# Editing a minibinder against the global transcription regulator Sge1

The target was the global transcription regulator Sge1, from Leotiomyceta.

Target sequence: MSGTMPLQPTFYGFIGDTTDALIIFEACLSGKLFHVPRRPHDRERQDLIKSGNIFVYEEHASGIKRWTDSISWSPSRILGNYLLYRELEKPFPPGEKKRARGRNGKSTTQSGGITKSRPRNSVPFQTGLEHGNEYTTVPSDDERHLVGSLVDSYDFKEQGLVKKTISITYQGVPHHLVSYYHVEDVKAGLLPSPVDDPRLRGVVPRTELLTGQNFRYGR

Starting binder: QSRTLEFTLTNDDGEEVEYRVTRDDGKPFDAVLDGDDDLDDEKKMAILRYFLNNRPTGSKDLLDFLASQ

Folding the sequences together gives this model.
């Protein structure tokens, strides 16, 4: 039996920087937005795990320690205070997660394991503009803020999702934010920012969010 | 110029799992962790931040750090 109410995302939009995330966390703490109380059921995932949907959960109230969404994700990459993942064209081969890799030479699985059948230009840009500002080949800092170094390192799904996660601890309890987007939706301006939402007008992260986190680990 | 550190962790089943963390020296905070199937987000962040904040000469420094967590 599924729950009596459909799950709703916490917010619809794009979380661009750490401050955006802190605004969303604060809005949940102050009741202007709501934590999700559970993971999506399998039948809900097609409607919920899509571009623009953002989910915030608090570990104790939800019982969620590890968020799951049934998508095959790349290995993680740090981007600022976020972990970043890109949807893969297909799942990892069976057994690789259990690591039959010991000391064998398995390992093209991570770094150079990118198939050559996909081009280096799997990101839609023309490479080679090294004046650092060629608009036709390097989609600029905007695209790097969206995918980081996950440009062609794995067999990414065309028009696949990106997942970006960030966490805080508040009063001893972890809170987590999971953000999904398509790169093209962000580039096209289709995903609103928290600062444009009237419900979030005047939301200022409390001091414990601004100074009590370990956000300066990675510079 | 990229820097790469390869290391092995033993999972709860006693299996050795290989990981690789790579950093692009032209970008602070720009690192990728490969082989993280059995790691939660806190462990992933710890590995990535340690690698970015420290310049370990080999995997032993990283493994000692992780054991101290």
């Amino acid at each position: 039996m599924s729950g009596t109410m459909p799950l709703q995302p916490t917010f619809y939009g794009f979380i661009g920087d750490t401050t955006d995330a802190l605004i969303i966390f604060e809005a949940c703490l102050s009741g202007k937005l709501f934590h999700v109380p559970r993971r999506p059921h399998d039948r809900e995932r097609q409607d919920l795990i899509k571009s623009g949907n953002i989910f915030v959960y608090e570990e104790h109230a939800s019982g969620i320690k590890r968020w799951t969404d049934s998508i095959s994700w790349s290995p993680s990459r740090i981007l600022g205070n976020y972990l970043l993942y890109r949807e893969l064209e297909k799942p990892f081969p069976p057994g690789e997660k259990k690591r039959a890799r010991g000391r064998n030479g398995k390992s093209t699985t991570q770094s150079g394991g990118i198939t050559k059948s996909r081009p280096r230009n799997s990101v839609p840009f023309q490479t080679g503009l090294e004046h650092g500002n060629e608009y036709t080949t390097v989609p600029s800092d905007d695209e790097r803020h969206l995918v980081g170094s996950l440009v062609d390192s794995y067999d990414f799904k065309e028009q696949g999702l990106v997942k970006k996660t960030i966490s805080i601890t508040y009063q001893g309890v972890p809170h987590h934010l999971v953000s999904y987007y398509h790169v093209e939706d962000v580039k096209a301006g289709l995903l609103p920012s928290p600062v444009d939402d009237p419900r979030l007008r005047g939301v200022v992260p409390r001091t414990e969010l601004l100074t009590g986190q370990n956000f300066r680990y990675g510079r | 110029q990229s820097r790469t550190l390869e290391f092995t962790l033993t999972n709860d089943d006693g299996e050795e799992v290989e990981y690789r963390v790579t950093r692009d020296d032209g970008k602070p905070f720009d690192a990728v962790l490969d082989g993280d199937d059995d790691l939660d987000d806190e462990k992933k962040m710890a590995i990535l931040r340690y690698f970015l904040n420290n310049r370990p000469t080999g995997s032993k420094d990283l493994l000692d750090f992780l054991a101290s967590q």

All structures and binding effects described here were predicted by computation, not measured in a laboratory.

## Round 1: E16->D and A31->E

E16->D shortened an acidic side chain in the binder's second strand, and A31->E added one to its third. The starting design, the first baseline, had no dependable placement on the target, so neither old residue had assignable contacts. The pair brought a predicted loss. The variant also lacked a reliable pose, leaving the cause unexplained.

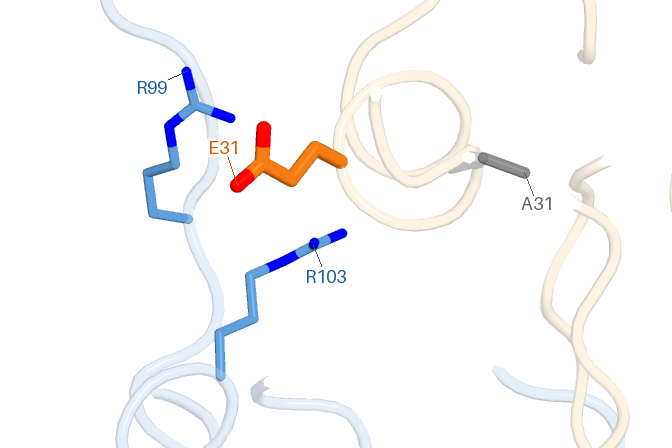
A31->E near target R99 and R103, with the old binder overlaid on the new pose, the old side chain gray, the new one orange and target residues blue. Each close-up shows one of several predicted models, with close polar atoms joined by dashes; a bond that most other predictions lack is treated as absent in the text.

## Round 2: K27->W

K27->W replaced a binder loop lysine, whose contacts were likewise unknown, with tryptophan. This gave a predicted gain and became the baseline. The binder now had a credible pose, with W27 resting against target R144. Removing a positive charge near that arginine may have mattered as much as adding the ring.

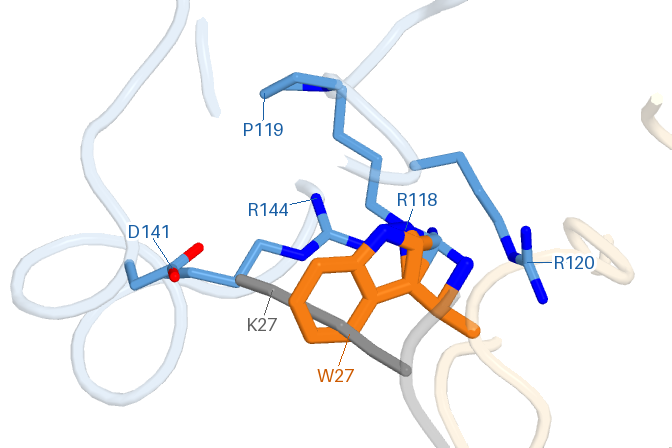
K27->W with target R118, P119, R120, D141 and R144.

## Round 3: A31->Q

A31->Q enlarged a third-strand binder residue whose backbone was hydrogen-bonded to that of target I78. A predicted loss followed, and the binder no longer had a reliable placement. Where two backbones meet, the fit may depend on a compact alanine.

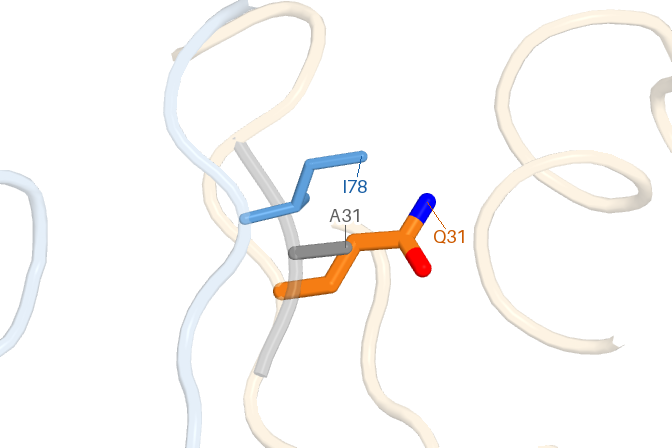
A31->Q beside target I78, with the variant overlaid on the earlier design's pose.

## Round 4: M45->L

In the binder's first helix, M45->L altered a side chain that lay against target I78, Y82 and L83. The result was a predicted loss. Leucine kept I78 and L83 but missed Y82, and the binder shifted. Methionine's longer, unbranched chain probably followed this hydrophobic surface better.

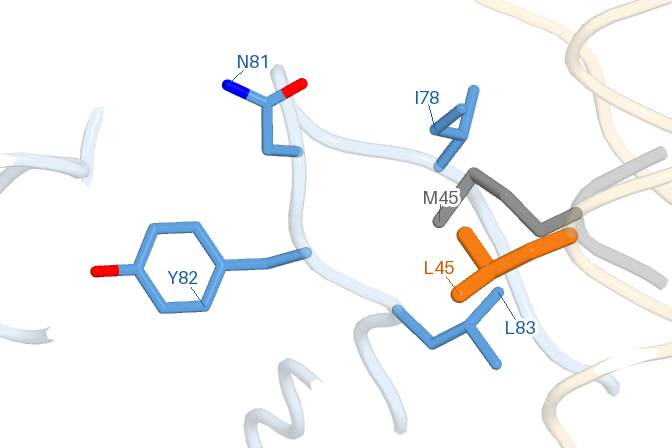
M45->L among target I78, N81, Y82 and L83.

## Round 5: T4->S and L48->F

T4->S changed a first-strand binder residue with no persistent target contact, while L48->F enlarged a first-helix residue touching target I78. Together they produced a predicted gain, and both entered the baseline. S4 made no lasting contact, but F48 spread across target R77, I78 and L83, and binder D24 gained a salt bridge to R77. The broader aromatic surface is a plausible cause, although neither edit was tested alone.

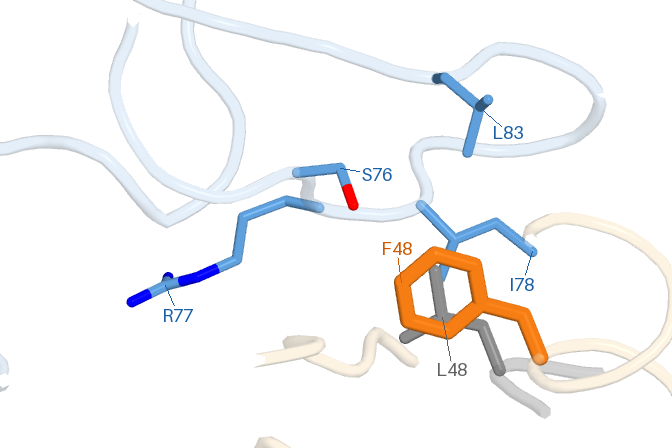
L48->F with target S76, R77, I78 and L83.

## Round 6: R49->M

R49->M removed a first-helix binder arginine that leaned on target N214 and hydrogen-bonded to the backbones of Q213 and N214. Predicted binding was essentially unchanged, so the baseline stood. Methionine instead met target I78 and R216, and the backbone of binder F29 gained a hydrogen bond to R216. The new contacts apparently offset the lost ones.

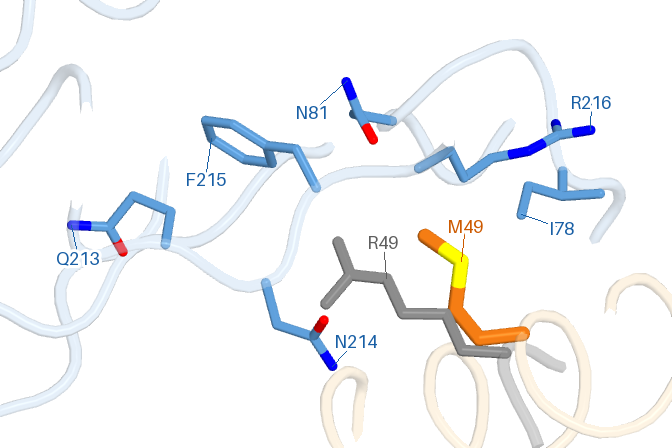
R49->M with target I78, N81 and Q213 through R216.

## Round 7: V32->E

V32->E put a charge on the binder's third strand, where valine lay against target R77. There was no clear predicted gain or loss, and valine stayed. Glutamate contacted target R77 and Y154, forming a salt bridge with the first and a hydrogen bond with the second. The cost of stripping water from the carboxylate may have cancelled their benefit.

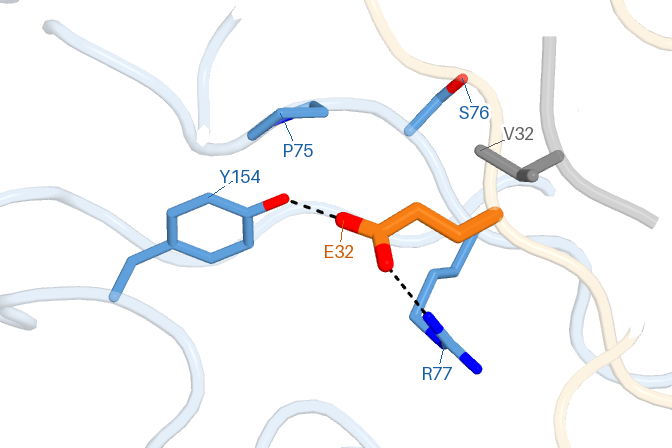
V32->E with target P75, S76, R77 and Y154.

## Round 8: F29->H and L39->A

F29->H and L39->A changed two binder loop residues that only grazed target R216 and R66, respectively. The combination caused a large predicted loss. H29 hydrogen-bonded to target R219 and A39 had no stable contact, while the binder moved and its A31 lost the backbone bond to target I78. That disrupted pairing may explain the loss, but it could not be assigned to either edit.

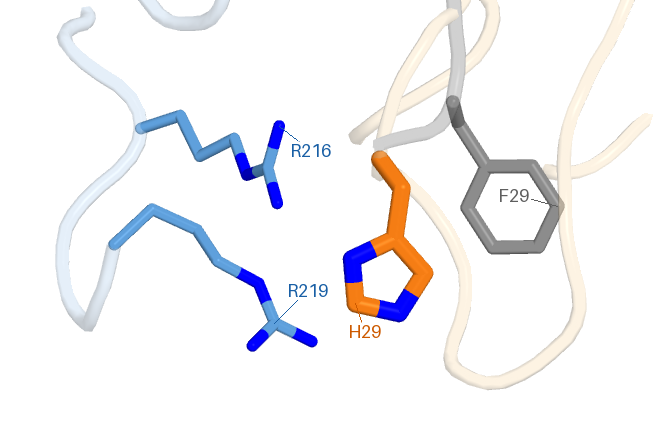
F29->H near target R216 and R219.

## Round 9: W27->E

W27->E exchanged the binder's loop tryptophan, then nestled against target R144 and H145, for an acid. The prediction hardly moved, and tryptophan was retained. Glutamate only brushed R144. Binder F29 settled against target R216, while binder D24 lost its salt bridge to R77. The ring was evidently dispensable, suggesting that the earlier gain owed something to removing lysine.

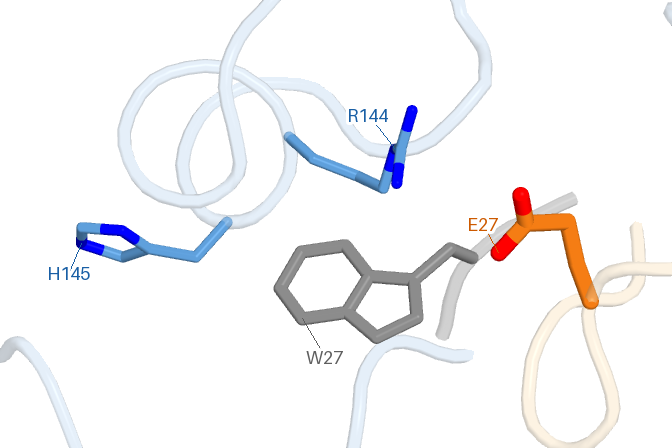
W27->E beside target R144 and H145.

## Round 10: D34->E

D34->E added one methylene to a third-strand binder aspartate that made only glancing contact with target P75, K98 and Y154. A large predicted gain made this the new baseline. Glutamate fitted against target P75, K98, R99 and Y154, and hydrogen-bonded to Y154 and the backbone of A100. Binder F29 also met target R219, although binder D24 lost its bridge to R77. With the charge unchanged, the likely advantage was reach: the longer chain delivered its carboxylate to hydrogen-bond donors in a basic niche.

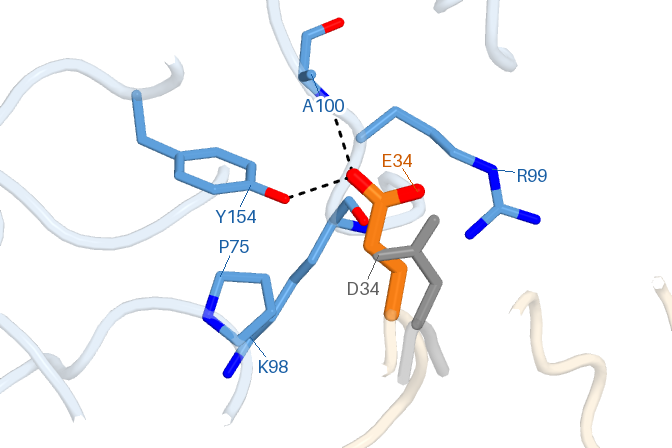
D34->E among target P75, K98, R99, A100 and Y154.

## Round 11: D24->V

D24->V made a second-strand binder residue hydrophobic where it touched target S149. The predicted effect was neutral, leaving the baseline intact. Valine kept that contact, though binder F29 parted from target R219. Touching S149 apparently required no charge.

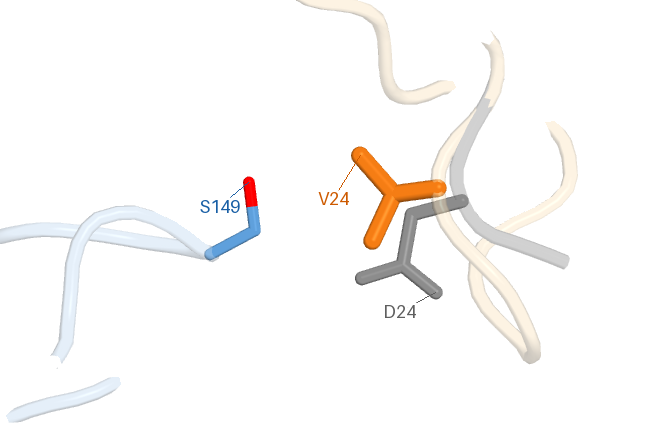
D24->V beside target S149.

## Round 12: F29->D

F29->D replaced the binder loop ring resting on target R219 with a short acid. Neither a gain nor a loss was predicted, and the edit was not kept. Aspartate just skimmed target I78. Binder W27 picked up target G148, while binder D24 left S149. The ring's contact with R219 seemed to contribute little.

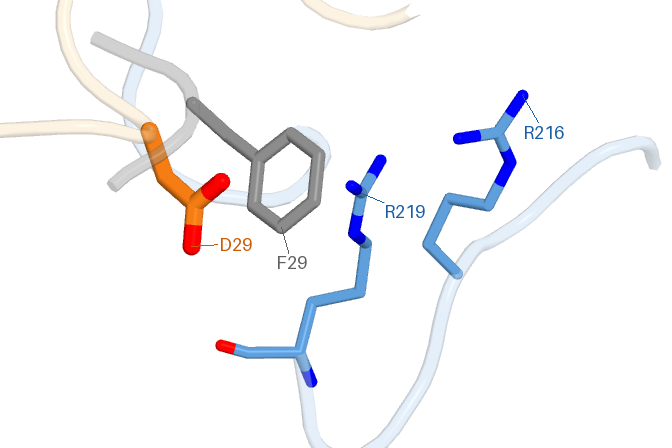
F29->D with target R216 and R219.

## Round 13: R55->N

R55->N removed a charge from a binder loop position without a sustained target contact. Predicted binding stayed level, and the baseline kept arginine. Asparagine found no partner either, consistent with a position outside the interface.

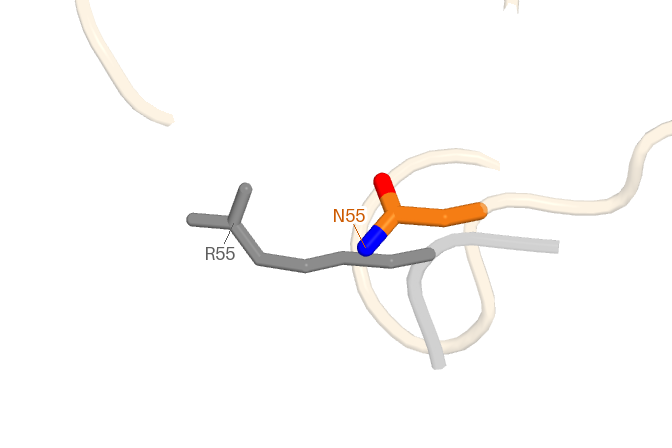
R55->N, with no target residue close enough to draw.

## Round 14: E34->F

E34->F substituted a ring for the binder glutamate that touched target P75, K98 and R99 and bonded to Y154 and A100. The predicted loss was large. Phenylalanine made no lasting contact, and the binder shifted. Its D41 gained a hydrogen bond to target Y85, but its E18 lost a salt bridge to K97 and its R20 left R99. A bulky nonpolar group presumably could not stand in for the hydrogen-bonding carboxylate.

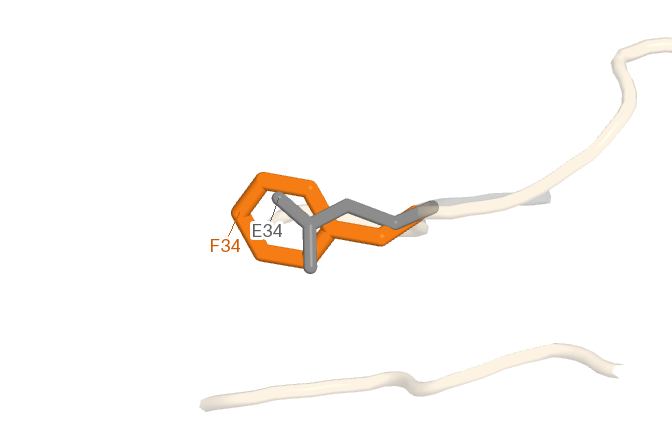
E34->F, with the old binder overlaid on the new pose and no target residue close enough to draw.

## Round 15: A31->S and E34->N

A31->S and E34->N changed two third-strand binder residues, one backbone-bonded to target I78 and the other bonded to Y154 and A100. This pair led to a large predicted loss. The binder adopted a different pose, with S31 only brushing target R77 and I78, and N34 grazing R103. Asparagine lacks glutamate's length and charge, but either edit, or both, could have dislodged the strand.

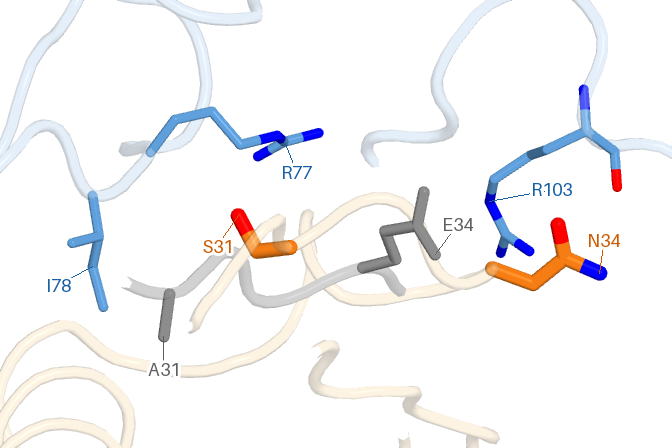
A31->S and E34->N with target R77, I78 and R103, the old binder overlaid on the new pose.

## Round 16: D12->E

D12->E lengthened a binder loop acid that had no regular target partner. It made no appreciable predicted difference and was not adopted. E12 remained unengaged, while binder W27 added contacts with target G148 and S149. Extra reach probably offered nothing without a partner nearby.

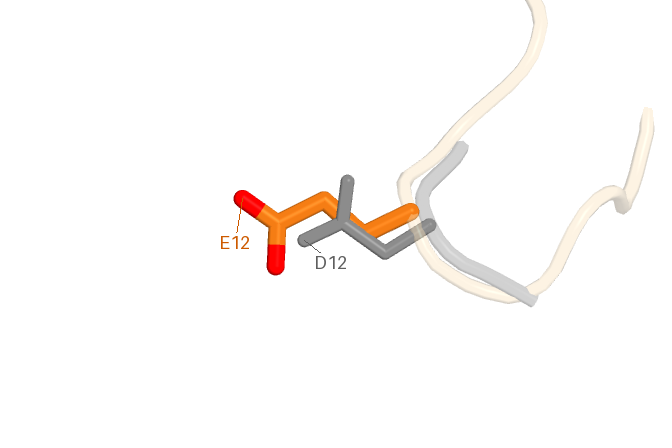
D12->E, with no target residue within drawing range.

## Round 17: A31->E

A31->E, this time alone, altered the binder alanine paired with the backbone of target I78. A large predicted loss resulted. Glutamate preserved the backbone bond and pressed against I78, and binder D30 gained contact with target S149. However, binder L52 lost I78, D24 lost S149 and F29 lost R219. A larger, charged side chain beside the hydrophobic I78 may have disturbed the surrounding packing.

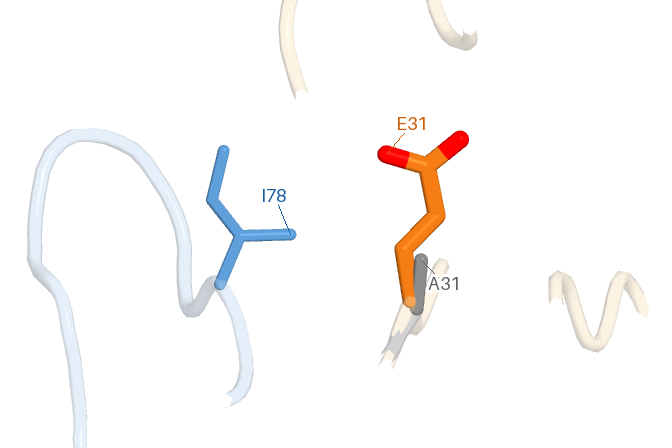
A31->E beside target I78.

## Round 18: R20->T

R20->T removed a second-strand binder arginine that lay against target R99, bringing two positive charges together. The predicted outcome was about even, and arginine remained. Threonine made no steady contact, and binder E18 lost its salt bridge to target K97. Relief from repulsion may have balanced the lost contacts.

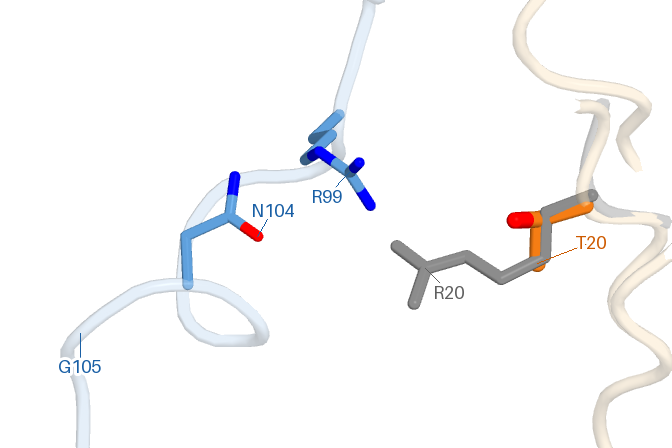
R20->T with target R99, N104 and G105.

## What the predictions favor

The best design came from round 10 and carried T4->S, K27->W, L48->F and D34->E. It showed a large predicted gain over the start, with a confidently modelled interface.

Final binder: QSRSLEFTLTNDDGEEVEYRVTRDDGWPFDAVLEGDDDLDDEKKMAIFRYFLNNRPTGSKDLLDFLASQ

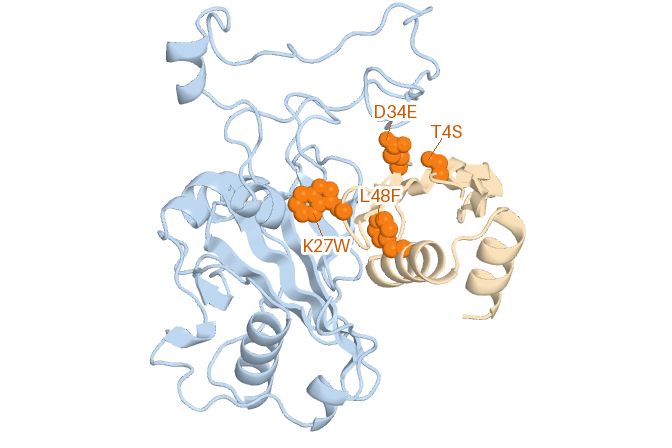
The final complex, with the target pale blue, the binder pale orange and side chains that differ from the start shown as orange spheres.

The predictions favor a binder strand paired with the target's S76 to I78 strand, through the backbones of binder L33 and A31. Along it, binder D30 formed a salt bridge to target R77. Position 34 preferred glutamate, an acid long enough to bond to target Y154 and the A100 backbone, over aspartate or phenylalanine. Position 31 favored alanine: every variant with a larger, polar residue there brought a predicted loss.

The binder's first helix supplied a hydrophobic face, with M45, F48 and L52 covering target I78, and the first two also reaching L83. The predictions favor methionine over leucine at 45 and, less certainly, phenylalanine at 48. Around this face, binder D41, K44 and N53 hydrogen-bonded to target T165, Y85 and R216, respectively.

Binder position 27, near target R144, accepted tryptophan or glutamate, but lysine appears best avoided. Single substitutions at binder positions 12, 20, 24, 29, 32, 49 and 55 changed little. Above all, the predictions argue against edits that disturb the paired strand or pull binder E34 from its niche.